The target is a HEPN domain-containing protein from Archaea. Its binding site is mostly helical, with a short loop at one edge, and the starting design was a 64-residue minibinder that lay against it with two helices.

Target sequence: MRDVSEYLVFVERARRAEKAFKILWKNGLYEDALSRGYYAIIHLCFAILIKNDLTIPKTHAGLIAKLWQCRKDLKLDEKTIKSISRIQSLRESSDYGVVPTITEDDLKVVEEVIRNLKEVLGC

Starting design: SLADEYEALMMELFDILDELNEKVEELEEAGVEEAGEIQEIVDRTFLRYFDFLMDAREEAKANA

All the structures here were computed, so read every effect on binding as a prediction rather than a measurement. Each mutant was built on the best design so far and compared with it.

The first mutant was Glu40Lys, in the binder's second helix, where the glutamate only grazed the target's Tyr96. The mutation was predicted to be harmless, with no real gain. Lysine stayed just as peripheral, which probably explains why reversing the charge mattered so little.

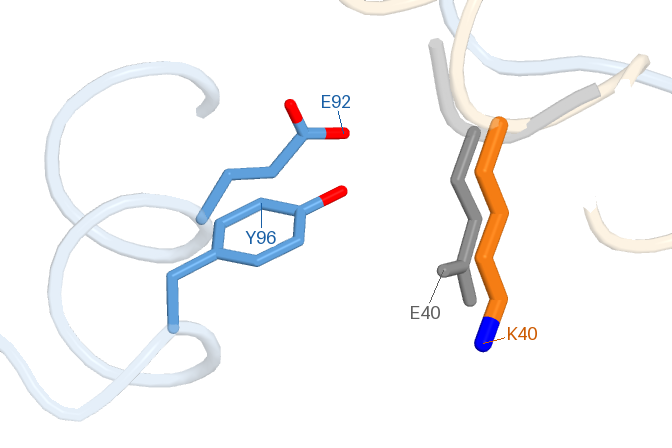
Glu40Lys near the target's Glu92 and Tyr96, with the old side chain in gray, the new one in orange and target residues in blue. In every panel, a dashed line is a polar contact in that particular model; some don't hold up in repeat predictions, and the text doesn't count them.

Arg57Lys changed a second-helix arginine that rested on the target's Trp68, formed a salt bridge with Glu78 and sat near the like-charged Arg71. It was predicted to diminish binding, and the complex could no longer be modeled reliably. Lysine keeps the charge but lacks arginine's flat guanidinium group, which may have suited the tryptophan better.

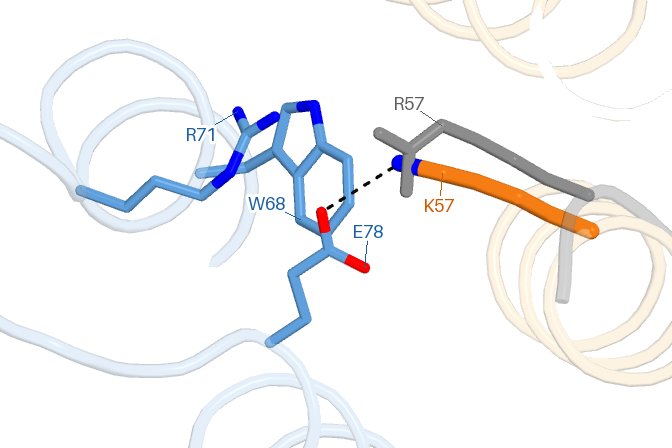
Arg57Lys with the target's Trp68, Arg71 and Glu78.

Phe14Arg and Asp43Leu came together. Phe14, in the first helix, lay against the target's Ala65, Trp68 and Gln69, while Asp43, in the second, touched Ala61. The pair was predicted to be very harmful and left the binder's placement uncertain. A charge on that largely nonpolar patch could be costly, but the two effects could not be separated.

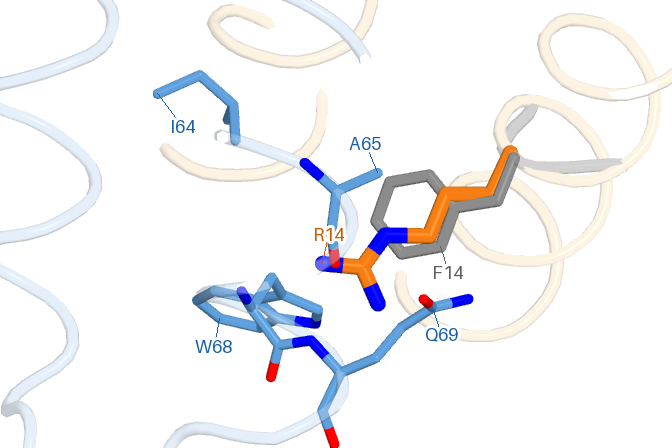
Phe14Arg, with the mutant laid onto the earlier design's pose, beside the target's Ile64, Ala65, Trp68 and Gln69.

Met10Tyr replaced a first-helix methionine that leaned on the target's Trp68. Binding was predicted to diminish sharply, and no dependable arrangement emerged. Perhaps a rigid ring could not fit where flexible methionine had.

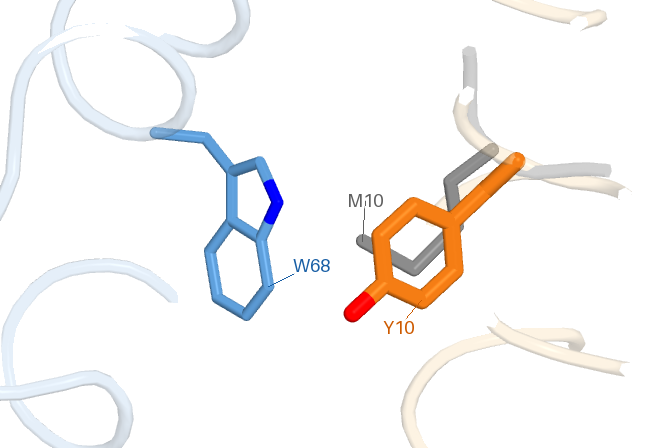
Met10Tyr beside the target's Trp68.

In the first helix, Glu25Gln neutralized the salt-bridge partner of the target's loop residue Lys58. This was predicted to leave binding about the same. Glutamine hardly reached the lysine, suggesting that the bridge contributed little, as is common for exposed ion pairs.

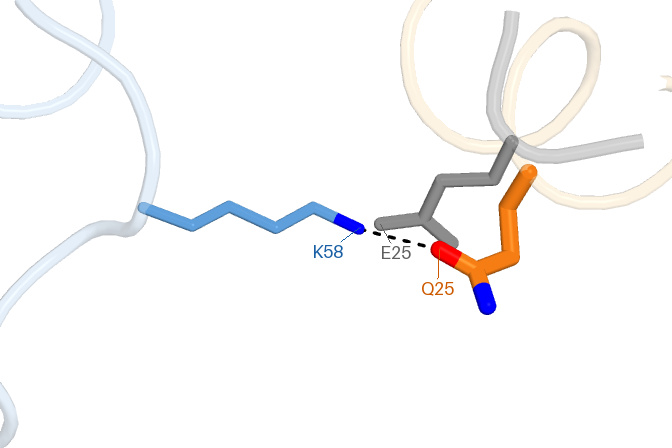
Glu25Gln beside the target's Lys58.

Asp51Asn altered a second-helix residue that hydrogen-bonded to the target's Ser85. It was predicted to be helpful and became the best design so far. Asparagine bonded to both Ser85 and Ser89 and lay against Arg86, although the binder's Leu47 lost touch with Ile64. An amide can donate as well as accept hydrogen bonds, which may suit paired serines. The Ser89 bond alone is an incomplete explanation, since Asp51 had also made it in the Glu40Lys and Glu25Gln mutants without benefit.

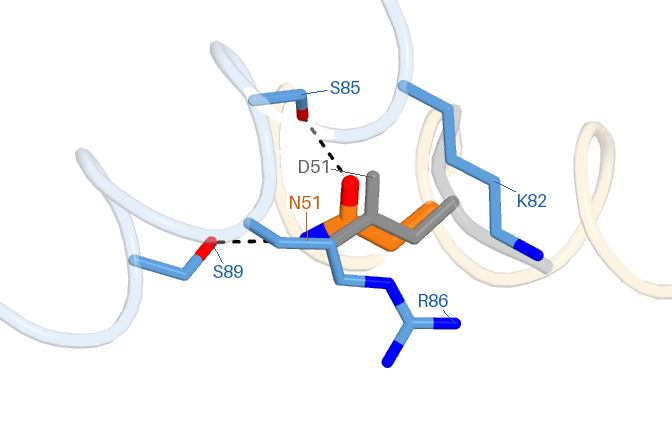
Asp51Asn with the target's Lys82, Ser85, Arg86 and Ser89.

The next mutant combined Glu25Asp, at the bridge to the target's Lys58, with Arg57Tyr, at the position contacting Trp68 and Glu78 near Arg71. Together they were predicted to boost binding, and both were carried forward. Asp25 kept the bridge. Tyr57 lay against Trp68 and Glu78 and hydrogen-bonded to the latter, while the binder's Phe50 lost its Trp68 contact. Tyrosine plausibly offered a flat face without repelling Arg71, but neither mutation was tested alone.

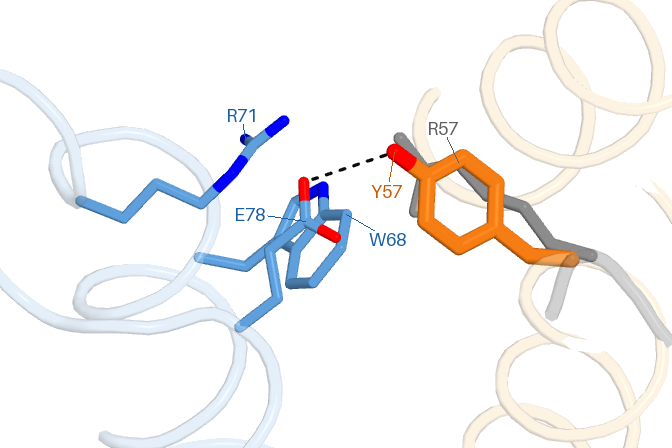
Arg57Tyr with the target's Trp68, Arg71 and Glu78.

Glu28Lys reversed the charge of another first-helix residue paired with the target's Lys58. The prediction was that this was harmless, and it was not kept. The new lysine made no lasting contact, again suggesting that ion pairs at this edge counted for little.

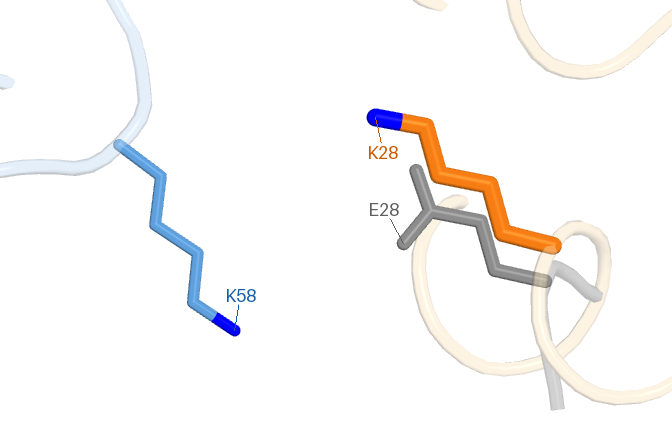
Glu28Lys near the target's Lys58.

Leu17Tyr enlarged a first-helix residue resting on the target's Ala61. It was predicted to be harmful. Yet tyrosine touched Ala61 and Gly62 and hydrogen-bonded to Thr59 and the Gly62 backbone, so the contacts do not readily explain the result. Burying a hydroxyl costs it its bonds to water, which new hydrogen bonds do not always repay.

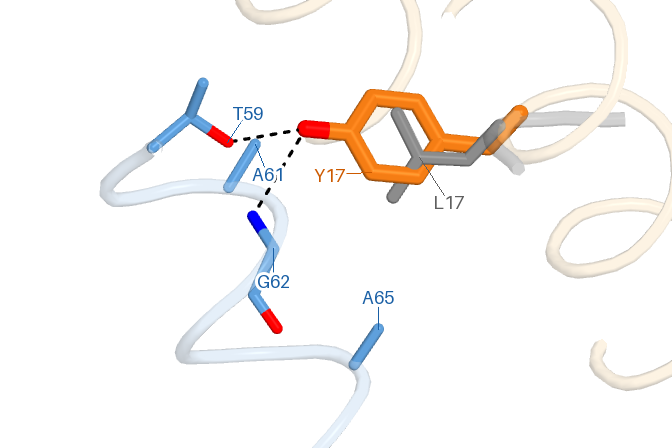
Leu17Tyr with the target's Thr59, Ala61, Gly62 and Ala65.

Glu58Pro replaced a second-helix glutamate that lay along the target's Lys82 and formed a salt bridge with it. A large drop in binding was predicted, with no trustworthy model of the complex. Proline cannot form that bridge and lacks the backbone NH a helix needs, so distortion may have added to the loss.

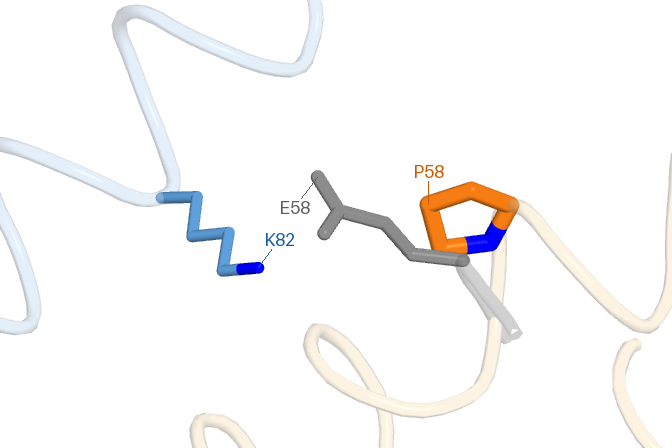
Glu58Pro beside the target's Lys82.

Phe14Ile swapped the ring lying on the target's Ala65, Trp68 and Gln69 for a branched aliphatic side chain. This mutant was predicted to boost binding and took over as the best design so far. Isoleucine kept Ala65 and Gln69. Elsewhere, the binder's Phe50 regained Trp68, its Leu47 moved from Ser85 and Gln88 toward Ala61 and Ile64, and its Phe46 left Ile64. A smaller, still nonpolar residue may have let the helices settle more comfortably.

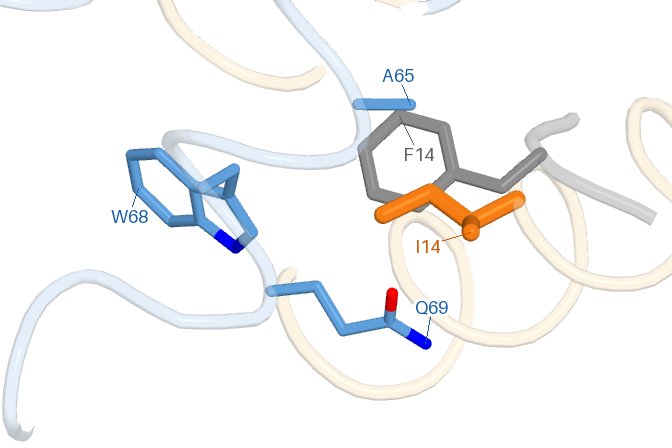
Phe14Ile with the target's Ala65, Trp68 and Gln69.

Leu47Glu put a charge in the second helix, where leucine touched the target's His60, Ala61 and Ile64. Predicted binding barely moved, so leucine stayed. Glutamate touched Ala61 and hydrogen-bonded to its backbone, perhaps offsetting the lost packing and the nearby like charge of the target's Glu92.

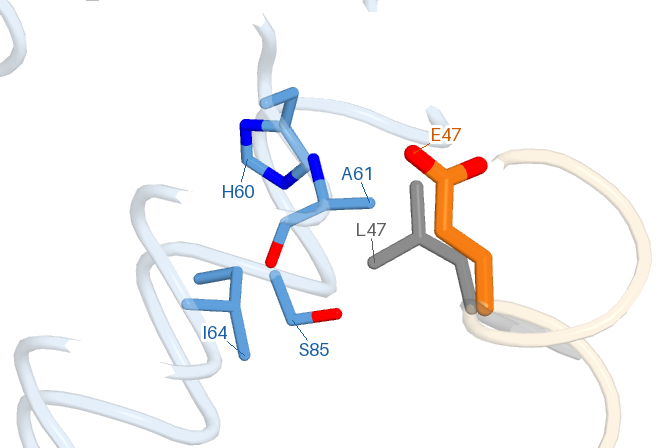
Leu47Glu with the target's His60, Ala61, Ile64 and Ser85.

Asp25Gln again removed the charge opposite the target's Lys58. It was predicted to be neither helpful nor harmful, and aspartate was retained. A hydrogen bond replaced the salt bridge, consistent with an undemanding position.

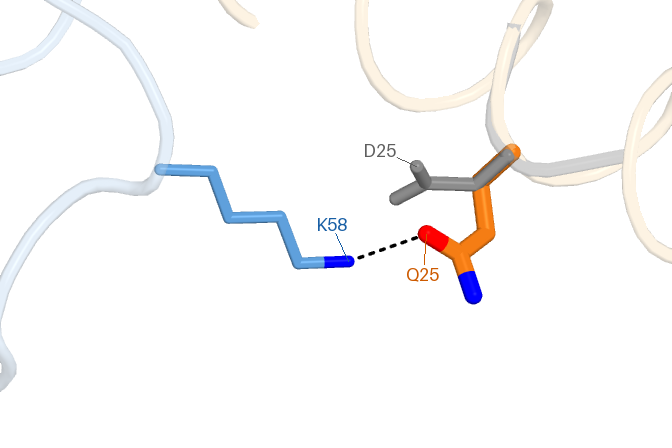
Asp25Gln beside the target's Lys58.

Met10Gly was paired with Asp43Ala. Met10 rested on the target's Trp68, and Asp43 by then touched Thr59 and Ala61 and hydrogen-bonded to Thr59. The combination was predicted to diminish binding greatly, and the model could not place the binder with confidence. Both mutations strip away contacting atoms, and glycine also destabilizes helices, so either or both could be responsible.

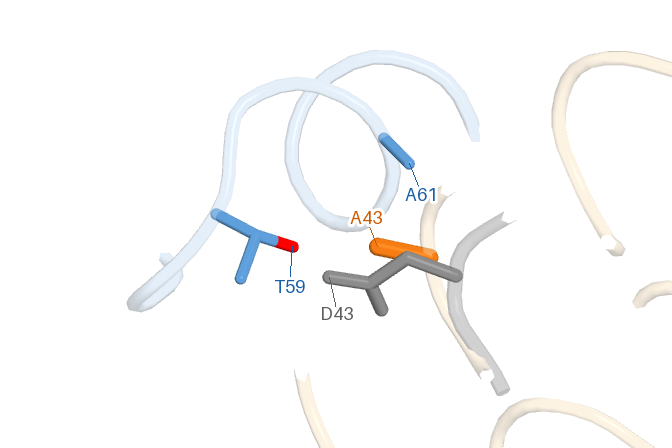
Asp43Ala with the target's Thr59 and Ala61.

Leu47Phe put a ring in place of the leucine on the target's His60, Ala61 and Ile64. It was predicted to be helpful and was kept. Phenylalanine held all three contacts and also reached Ser85 and Gln88, apparently filling space that leucine had left open. The binder's Ile14, Phe46 and Phe50 gained contacts with Trp68, Ile64 and Ser85, respectively.

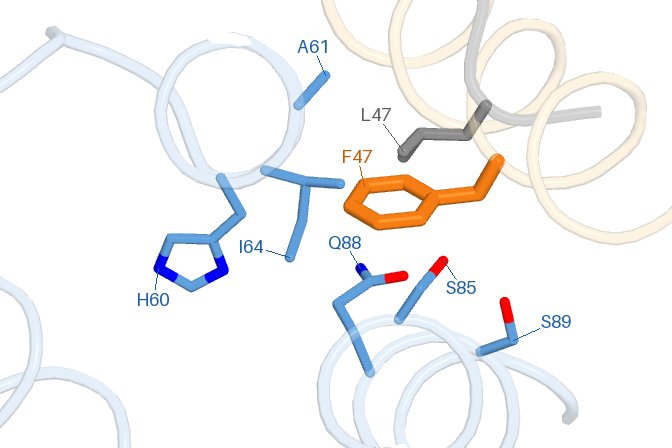
Leu47Phe with the target's His60, Ala61, Ile64, Ser85, Gln88 and Ser89.

Arg44Gln changed a second-helix arginine that just brushed the target's Asp95. It was predicted to be harmless but no improvement. Glutamine only skimmed the target's Glu92, so this position probably lay too far out to matter.

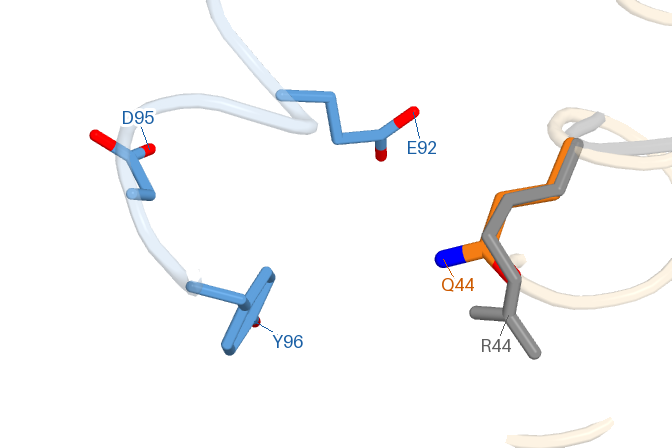
Arg44Gln near the target's Glu92, Asp95 and Tyr96.

The best design overall carried Phe14Ile, Glu25Asp, Leu47Phe, Asp51Asn and Arg57Tyr. It was predicted to bind far better than the starting design, with a confidently modeled interface.

Final design: SLADEYEALMMELIDILDELNEKVDELEEAGVEEAGEIQEIVDRTFFRYFNFLMDAYEEAKANA

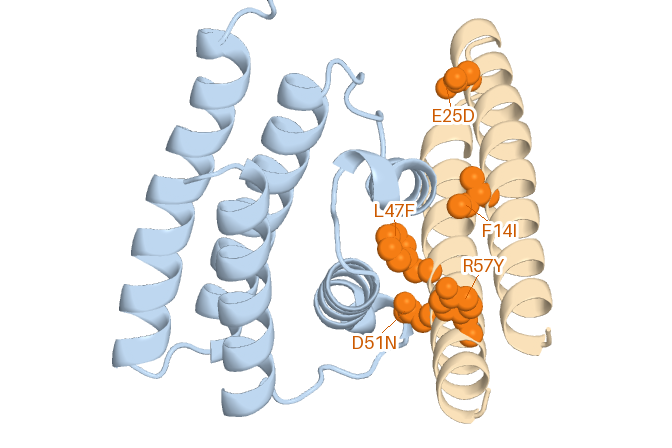
The final complex, with the target in pale blue, the binder in pale orange and side chains that differ from the start as orange spheres.

For this target, the predictions favor well-fitted nonpolar side chains over Ala61, Ile64, Ala65 and Trp68. On the binder, that meant flexible Met10, compact Ile14 and Leu17, and aromatic Phe47, alongside the untested Phe46, Phe50 and Met54. Around that core, they favor an amide at binder position 51 for the target's Ser85 and Ser89, and probably tyrosine at 57 for Trp68 and Glu78. Glu58, facing the target's Lys82, is worth keeping, as is Asp43, although it was only changed in pairs.

The predictions argue against tyrosine at binder positions 10 or 17, lysine at 57 and proline at 58, and suggest caution with arginine at 14 or glycine at 10. Changing the charge at binder positions 25, 28, 40 or 44 made little predicted difference, so fit near the center of the site looks like the better place to spend effort.